What a nanobody needs to hold one face of a Skint9-like protein

The target is selection and upkeep of intraepithelial T-cells protein 9-like, from Marmotini, the squirrel tribe that includes marmots; the sequence shown may be one domain of it. The binder is a nanobody, a single antibody domain that reaches its target mainly through three loops, CDR1, CDR2 and CDR3. The structures are computed models, and each effect on binding is likewise a calculation, not a laboratory result. Residues are numbered sequentially along each chain shown, not by an antibody scheme.

The target reads: MEILTSAIGTDIQISVQVSDTEGLLVECDSGGWFPQAEMTWRDSSGNTIPHSSKYYSQDGTGLLHLKMSVLLKNSTHGPVTCCFYNPATGQEKRAGIVIS

The starting nanobody reads: QVQLVESGGGSAQPGGSLRLSCAVSGSTSNIGAMGWFRQAPGKQRELVARIINYNGRINYADSVKGRFTISRDNGWNTVYLQSNSLKPEDSAVYYCNVIDISAALLTVYNYWGQGTQVTVSS

Predicted complex (target, then binder):
Amino acid sequence: MEILTSAIGTDIQISVQVSDTEGLLVECDSGGWFPQAEMTWRDSSGNTIPHSSKYYSQDGTGLLHLKMSVLLKNSTHGPVTCCFYNPATGQEKRAGIVIS
Amino acid sequence: QVQLVESGGGSAQPGGSLRLSCAVSGSTSNIGAMGWFRQAPGKQRELVARIINYNGRINYADSVKGRFTISRDNGWNTVYLQSNSLKPEDSAVYYCNVIDISAALLTVYNYWGQGTQVTVSS
């Protein structure tokens, strides 16, 4: 009998840098997920923002490290939120940054 | 508070040169980039040149490559734009921009100067 477990991910780390293209590259990452979480970016109105990239890797214990980036144009203002959500468990992590 | 003051604008003839300066004063957390944007009447503000702090790379708009040179002092207190071989299409208000990234406040600040007019006669 195989025991299935799930794992709640770590707190989200946000990194920001000025992109080599015009804008800001914002990346969020979180490890320790099982199974894979849904990953979304939301603007200040709660609307989803298309990601620039998503990246998944499995660590040595079988848990997933998730990364997602968004390229924000110069016109972006207000809160931008990264959300990782596991629909199987209902577990969720959020982090945000404000573009002032 | 961060304040940006542009200087060095003015009139030029085609083929001439101007050197723009932007003095940065006040307290910053972590400067991510400094640069110049411009806006001509009826057009959107566009990037002209930008220095990115973490890797030192410089971005130029295609329309100014080979003619404009951006530089800064060691302390990030001043950023310059040497504008050579000026054309009438370079006429615009030029704005200095500083991007300051505050990890403590989880906030990215965009600071803008009040602008300096560059006019290249036709």
């Amino acid at each position: 009998m195989e025991i299935l477990t799930s794992a709640i991910g770590t707190d989200i780390q946000i990194s920001v840098q000025v992109s080599d293209t015009e804008g800001l590259l914002v990346e969020c990452d979180s490890g320790g997920w099982f199974p894979q979480a849904e990953m979304t970016w939301r603007d200040s109105s709660g609307n989803t923002i298309p990601h620039s990239s998503k990246y998944y890797s499995q660590d040595g214990t079988g848990l997933l490290h998730l990364k997602m980036s968004v390229l924000l144009k110069n016109s972006t203002h207000g809160p931008v939120t990264c959300c990782f959500y596991n629909p199987a468990t209902g577990q969720e992590k959020r982090a945000g940054i404000v573009i002032s | 508070q961060v304040q940006l003051v542009e200087s060095g604008g003015g009139s030029a003839q085609p083929g001439g040169s101007l050197r723009l300066s932007c003095a940065v004063s006040g307290s910053t957390s972590n400067i991510g980039a400094m640069g110049w944007f411009r806006q001509a009447p009826g057009k959107q503000r566009e990037l002209v040149a930008r220095i990115i702090n973490y890797n030192g790379r410089i971005n130029y708009a295609d329309s100014v490559k080979g003619r404009f040179t951006i530089s800064r002092d060691n302390g990030w207190n001043t950023v310059y734009l040497q504008s050579n071989s000026l054309k009438p299409e370079d006429s615009a208000v030029y704005y200095c921009n500083v991007i300051d990234i505050s990890a403590a406040l989880l906030t990215v600040y965009n600071y803008w100067g009040q602008g300096t007019q560059v006019t290249v006669s036709s």

How does the starting design sit? It lies against target strands that offer V16, V18, L24 and the run from I97 to S100, and against loops that carry D20, E22 and N74. In CDR3, binder V108 packs against target L24 and I99, and its backbone hydrogen-bonds with the backbones of V98 and S100; L106 makes another backbone pairing with V98. Binder I99 covers target V18 and L24, while Y109 rests on S100. In CDR2, I52 touches V18 and D20, Y54 lies on Q17, R57 forms a salt bridge with D20, and the N59 side chain hydrogen-bonds to the D20 backbone. A33 in CDR1 and R50 in CDR2 add contact with V18, and framework residues F37 and L47 reach N74 and E22. This design is the first reference; a variant replaces it only if it is predicted to bind better.

1. What happens when two CDR3 residues change together, I99L and Y109D? Predicted affinity stays about level, and the reference is kept. Binder I99 spans target V18 and L24, whereas L99 holds only L24. Y109 packs on S100, but D109 scarcely meets it. New contacts appear nearby, including a hydrogen bond from Y54 to Q17 and one from the N110 side chain to the S100 backbone, and these may offset the losses.

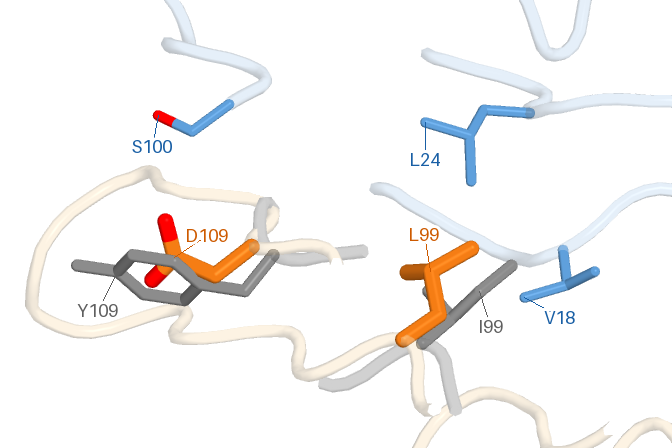
Close-up of I99L and Y109D, with the old side chains gray, the new ones orange, and target residues V18, L24 and S100 blue. These views use one predicted model apiece and draw its polar contacts as dashes; some don't hold up in repeat predictions, and the text doesn't count them.

2. Can the binder take G32V in CDR1, N59S in CDR2 and V108N in CDR3 at once? This variant is predicted to bind far worse, so the reference stays. V108 had packed on target L24 and I99, N59 had hydrogen-bonded to the D20 backbone, and G32 had only grazed V18. The model finds no dependable placement for the variant, so its new contacts cannot be read. Polar asparagine is probably a poor match for the greasy patch under position 108, though the three substitutions are not separated.

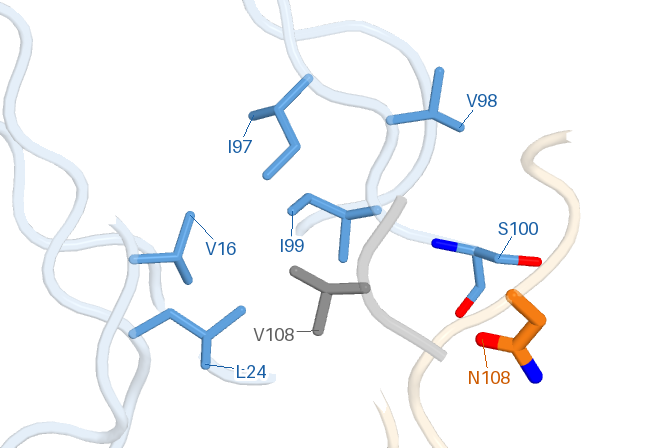
Close-up of V108N, with the variant laid onto the earlier design's pose, near target residues V16, L24, I97, V98, I99 and S100.

3. What if larger side chains enter CDR1 and CDR3 through G32T, A33L and I99F? The combination is predicted to be very harmful, and the reference does not change. A33 and I99 both rested on target V18, with I99 also reaching L24; G32 made little contact. No trustworthy docked arrangement remains to show what replaces them. All three substitutions add bulk, so crowding is a plausible cause, but the blame cannot be assigned to any one.

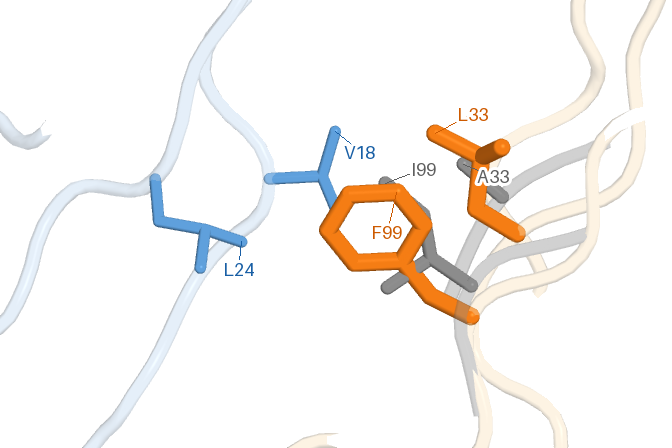
Close-up of I99F and A33L, with target residues V18 and L24.

4. How does the reference respond to V108L alone, in the middle of CDR3? Predicted affinity falls sharply, and V108 is retained. Valine here packs on target L24 and I99 while its backbone pairs with V98 and S100. Leucine is just as greasy but larger, so a tight fit may be the difficulty in this setting. The modelled complex is too uncertain to say which contacts survive.

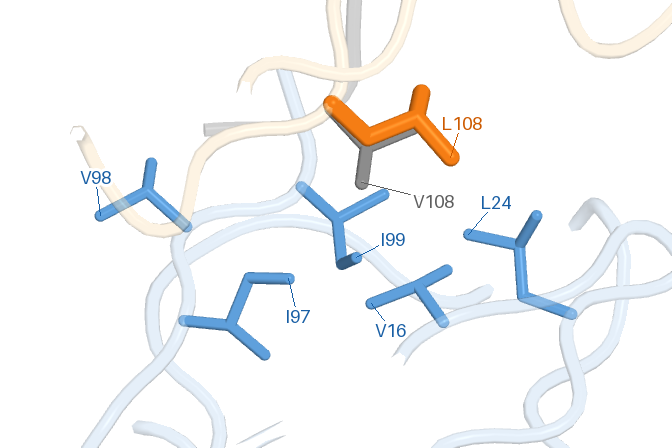
Close-up of V108L, with target residues V16, L24, I97, V98 and I99.

5. Does I99M, a lone substitution in CDR3, alter the picture? It is predicted to be harmless, with no real gain, so the reference stands. I99 touches target V18 and L24; M99 keeps L24 but gives up V18. Meanwhile Y54 gains a hydrogen bond to Q17, and I101 packs on V16. Methionine is also greasy, which may be why the swap is tolerated.

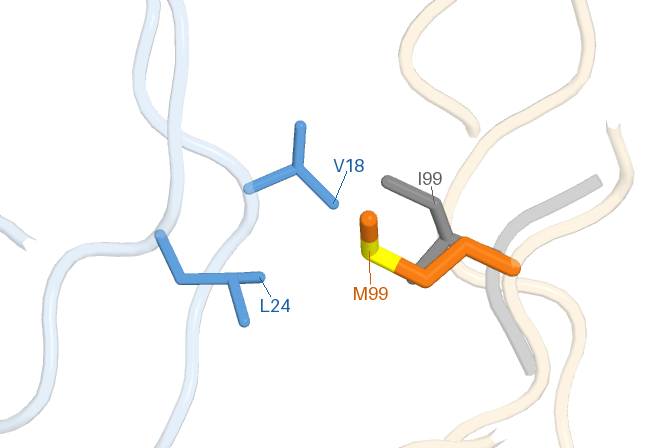
Close-up of I99M, with target residues V18 and L24.

6. Is anything gained or lost with N55T in CDR2? Predicted affinity is essentially unmoved, and N55 remains in the reference. Asparagine had only a glancing contact with target D20, and T55 has no lasting contact at all. With so little interaction there to begin with, a neutral result is unsurprising.

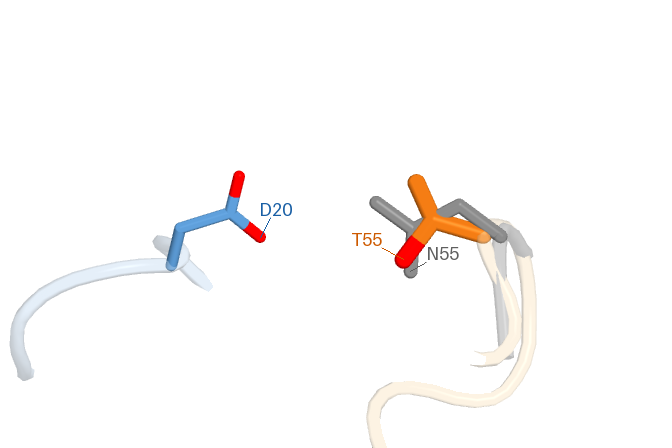
Close-up of N55T, with target residue D20.

7. What do two serines in CDR3, T107S and N110S, do together? The pair is predicted to be harmless, and the reference is unchanged. T107 had packed on target V98; S107 makes only light contact with I97 and V98. Position 110 brushes S100 both before and after. I101 gains V16, while R50 loses V18 and I99 loses L24. Neither altered side chain had a strong hold to lose, which may explain the small effect.

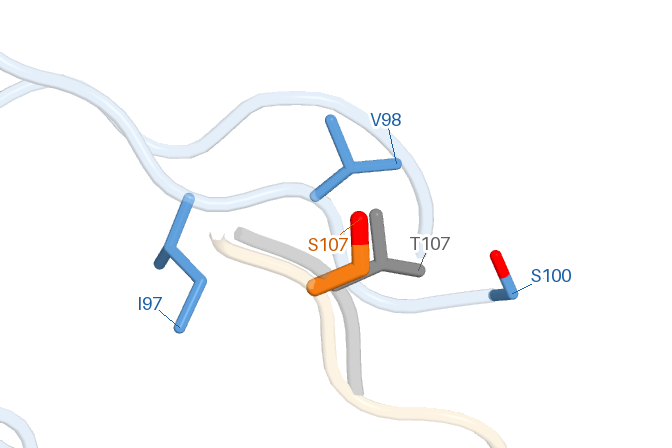
Close-up of T107S, with target residues I97, V98 and S100.

8. Will the interface accept G32D in CDR1, Y54L in CDR2 and I99K in CDR3? The variant is predicted to bind far worse, and none of its substitutions is adopted. Before the change, I99 covered target V18 and L24, Y54 lay on Q17, and G32 was at the edge of V18. The model no longer places the binder reliably. Two of the changes put charge beside greasy V18, a likely mismatch, but the trial cannot tell them apart from Y54L.

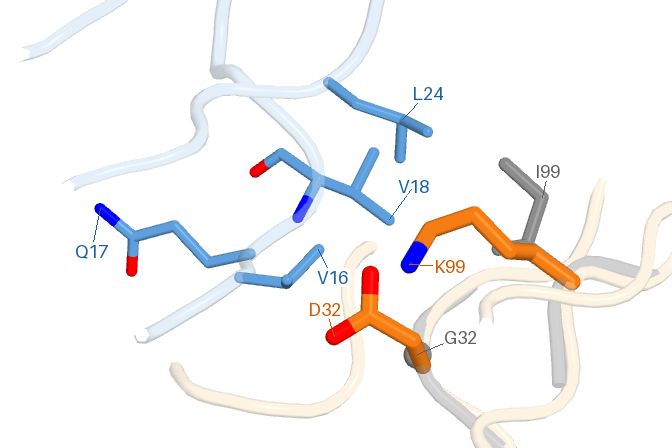
Close-up of I99K and G32D, with the variant laid onto the earlier design's pose, near target residues V16, Q17, V18 and L24.

9. What follows from Y54V in CDR2 combined with I99T in CDR3? Predicted affinity holds steady, leaving the reference as it was. Y54's contact with target Q17 disappears, since V54 has no stable partner. T99 still packs on V18 but no longer on L24, and I101 picks up V16. That new greasy contact may compensate for part of what is lost.

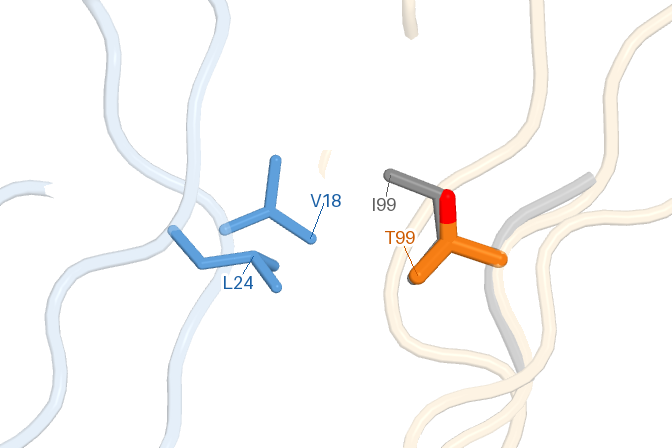
Close-up of I99T, with target residues V18 and L24.

10. How does the reference fare with Y54K in CDR2 plus L106N and Y109T in CDR3? This variant is predicted to bind better and becomes the new reference, carrying all three substitutions. K54 still packs on target Q17 and adds a hydrogen bond to it, a sensible pairing of polar groups. N106 keeps the backbone pairing with V98. T109 touches S100 more lightly than Y109 did, and T107 loses V98, but I101 gains V16 and the N110 side chain now hydrogen-bonds to the S100 backbone. The gain belongs to the set, not to any one member.

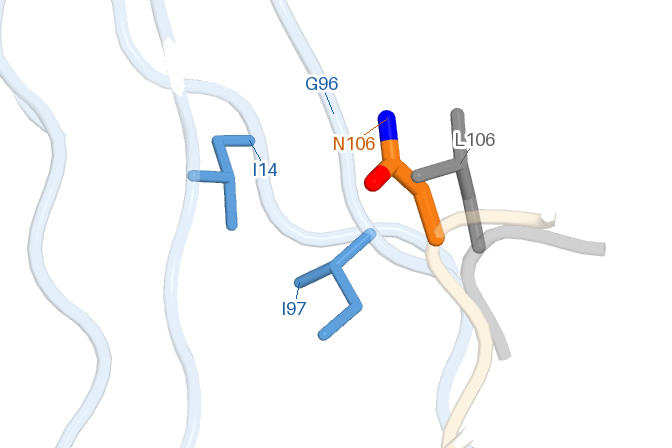
Close-up of L106N, with target residues I14, G96 and I97.

11. In this new reference, what does V108T do on its own? Predicted affinity drops steeply, so V108 stays. Valine had packed on target V16, L24, I97 and I99; T108 keeps only L24, although the backbone hydrogen bonds with V98 and S100 persist. Threonine is close to valine in size but more polar, which probably suits this greasy patch less well. Intact backbone pairing is evidently not enough.

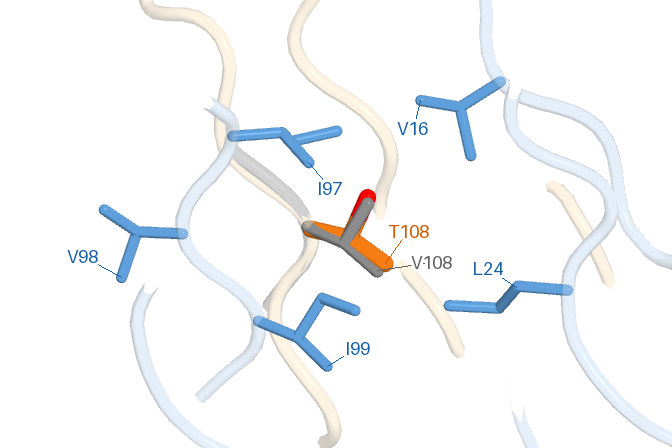
Close-up of V108T, with target residues V16, L24, I97, V98 and I99.

12. Can N110S now be made alone, near the end of CDR3? It is predicted to be harmful, and N110 is kept. The backbone bond to target S100 survives, but the asparagine side chain's own hydrogen bond to the S100 backbone is gone. R50 also loses its hydrogen bond to N74, and F37 and I99 lose packing, despite new contacts from T107 and T109. Serine's shorter side chain may not replace asparagine's reach; in the first reference, that side chain was not yet making this bond.

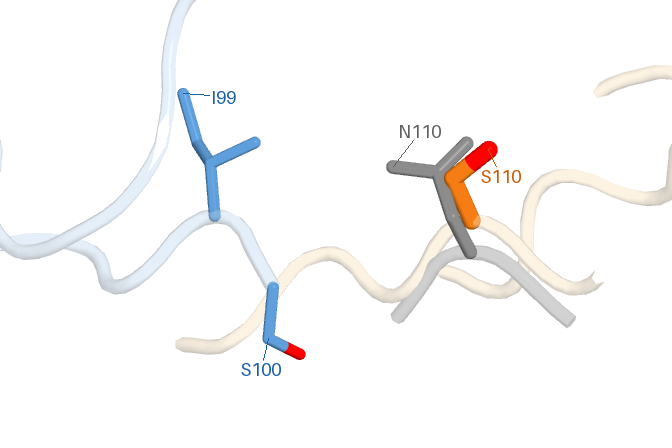
Close-up of N110S, with target residues I99 and S100.

13. What is the effect of G32A in CDR1 together with N53R in CDR2? The variant is predicted to bind better, and both substitutions pass into the reference. Their own contacts do not explain it: A32 grazes target V18 much as G32 did, and R53, like N53, has no lasting partner. Elsewhere, R57 packs on D20, I101 on Q17 and N106 on I97, while R50 loses V18, K54 loses packing on Q17 and I99 loses L24. The cause, and each substitution's share, remain open.

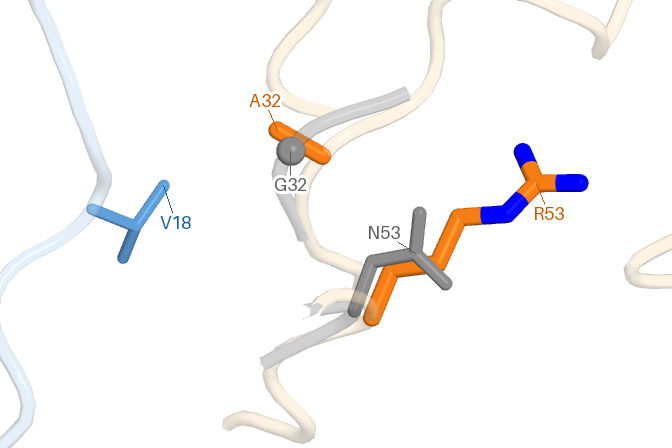
Close-up of G32A and N53R, with target residue V18.

14. Does the updated reference tolerate N59Y in CDR2 with V108I in CDR3? Predicted affinity falls, and neither substitution is kept. The N59 side chain had hydrogen-bonded to the target's D20 backbone; Y59 packs on T21 instead. I108 retains V16, L24, I99 and the backbone pairing, and even adds I97. R57 loses D20 and I101 loses Q17. The missing polar bond at position 59 is a possible reason, but the pair was not split.

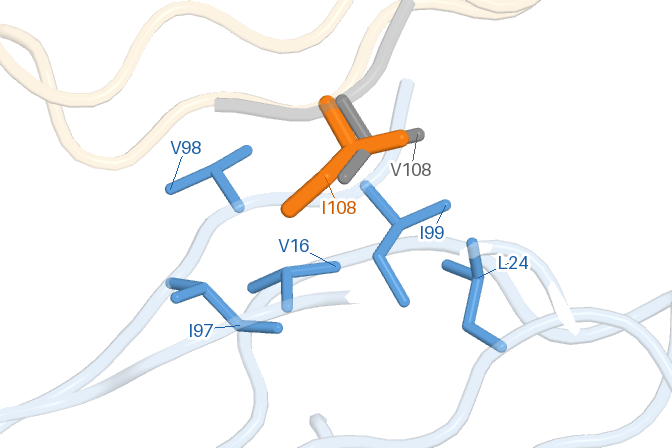
Close-up of V108I, with target residues V16, L24, I97, V98 and I99.

15. What if I52R and K54Q in CDR2 are joined by I99Y in CDR3? The combination is predicted to be severely harmful, so the reference holds. On paper it gains much: R52 keeps target V18 and forms a salt bridge with D20, while Y99 reaches V18, G23 and L24 and hydrogen-bonds to N74. Yet Q54 barely meets Q17, N55 and R57 lose D20, and R50 loses its bond to N74. The extra positive charge at 52 may disturb its neighbors around D20. More contacts do not guarantee a better prediction.

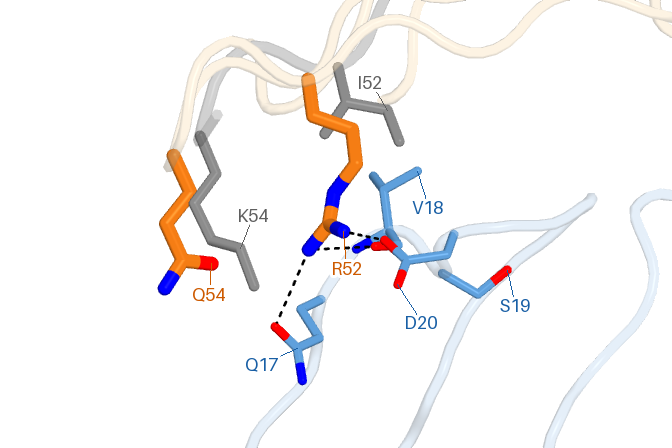
Close-up of I52R and K54Q, with target residues Q17, V18, S19 and D20.

16. How does V108L, made alone, behave in the present reference? This time it is predicted to be helpful, and L108 enters the reference. Leucine packs on target V16, L24 and I99 and pairs with V98 and S100 through its backbone, just as valine did; R50 also regains V18. The larger greasy side chain may fill the patch better here, yet the same substitution was predicted to be very harmful in the starting design. The surroundings clearly matter, and the contacts do not show exactly how.

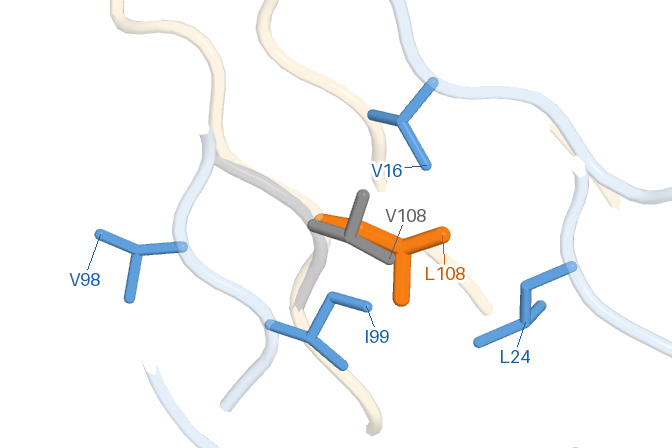
Close-up of V108L, with target residues V16, L24, V98 and I99.

17. Can CDR3 carry L108H and T109G together? The variant is predicted to bind far worse and is set aside. L108 had covered target V16, L24 and I99, while T109 made only slight contact with S100. The model offers no dependable pose from which to read the new contacts. Histidine's polarity is a likely poor match for the greasy patch, though T109G may contribute too.

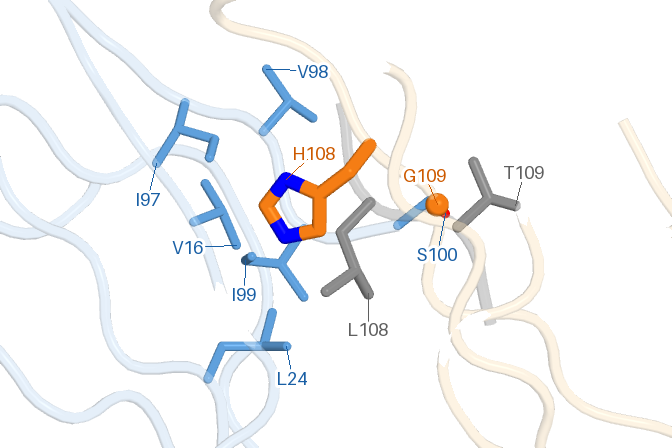
Close-up of L108H and T109G, with target residues V16, L24, I97, V98, I99 and S100.

18. What becomes of the interface with R50D in CDR2 and I101H and N110H in CDR3? Predicted affinity plunges, and all three original residues stay. R50 had packed on target V18 and hydrogen-bonded to N74 and the G23 backbone; I101 had covered V16 and Q17; N110 had bonded to S100 through both side chain and backbone. The binder's position is no longer modelled with confidence. Replacing a long positive side chain with a short negative one could cost R50's bonds, but the damage cannot be divided among the three.

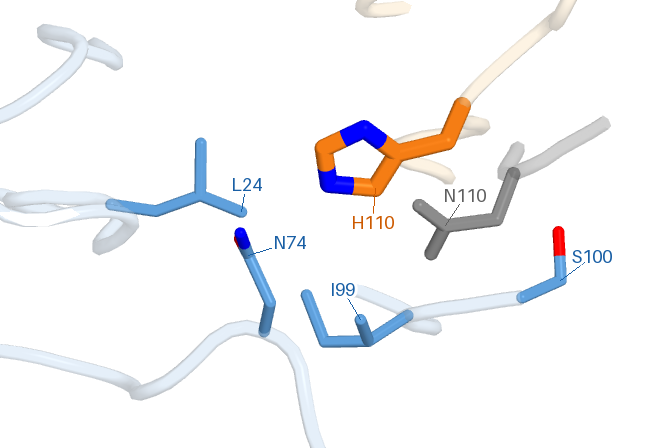
Close-up of N110H, with target residues L24, N74, I99 and S100.

19. And if T107S is paired with L108V, both in CDR3? The variant is predicted to bind worse, so T107 and L108 remain. V108 shows the same packing on target V16, L24 and I99 and the same backbone bonds as L108. S107 keeps only a faint touch on V98, losing the one on V16, and R50 loses V18. Valine's smaller greasy surface may matter, in keeping with the gain seen when leucine went in, but T107S came along and clouds the point.

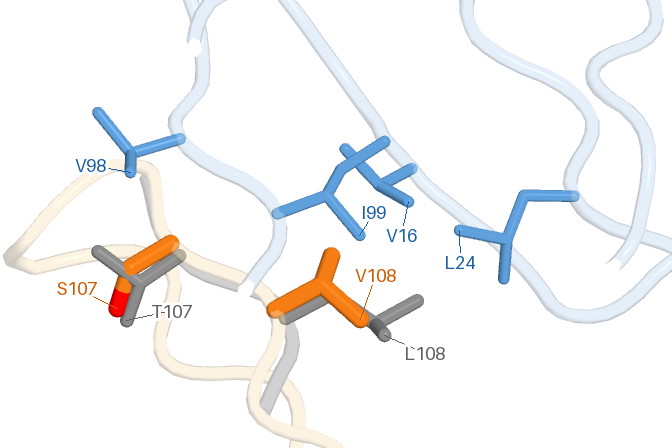
Close-up of L108V and T107S, with target residues V16, L24, V98 and I99.

Which design comes out best? It is the last reference, which differs from the start by G32A, N53R, Y54K, L106N, V108L and Y109T, and is predicted to bind far better than the start: QVQLVESGGGSAQPGGSLRLSCAVSGSTSNIAAMGWFRQAPGKQRELVARIIRKNGRINYADSVKGRFTISRDNGWNTVYLQSNSLKPEDSAVYYCNVIDISAALNTLTNYWGQGTQVTVSS

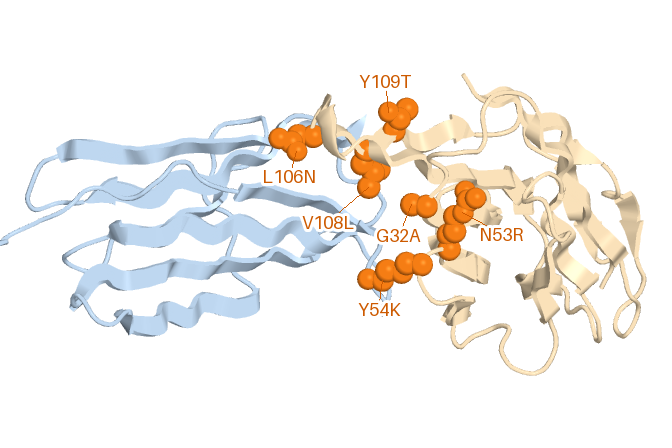
The whole final complex, with the target pale blue, the binder pale orange, and the side chains that differ from the start shown as orange spheres.

What, then, does this target want from a binder? The predictions favor a greasy residue at position 108, set over target V16, L24 and I99, with backbone pairing to V98 and S100. Leucine is best in the final setting and valine in the starting one; threonine is strongly disfavored even alone, and asparagine and histidine appear only in failed combinations. Position 99, over V18, is more forgiving: methionine is tolerated alone, and leucine and threonine in pairs, while lysine, phenylalanine and tyrosine occur only in variants that fare far worse. I101 is worth keeping for its contact with V16 and Q17.

Around this greasy center, the predictions favor polar side chains that meet polar partners. N110 is best left as asparagine once its side chain bonds to the S100 backbone. Keeping R50 near G23 and N74, and N59 and R57 near D20, looks prudent, though changes at 50 and 59 were tried only in company and R57 was never changed. Lysine at 54 suits Q17 within a successful set. At position 32, alanine belongs to a successful pair, while valine, threonine and aspartate appear only in failures. The broader advice is to avoid polar groups over the greasy patch, to avoid judging a design by its number of contacts, and to retest a substitution when its surroundings change.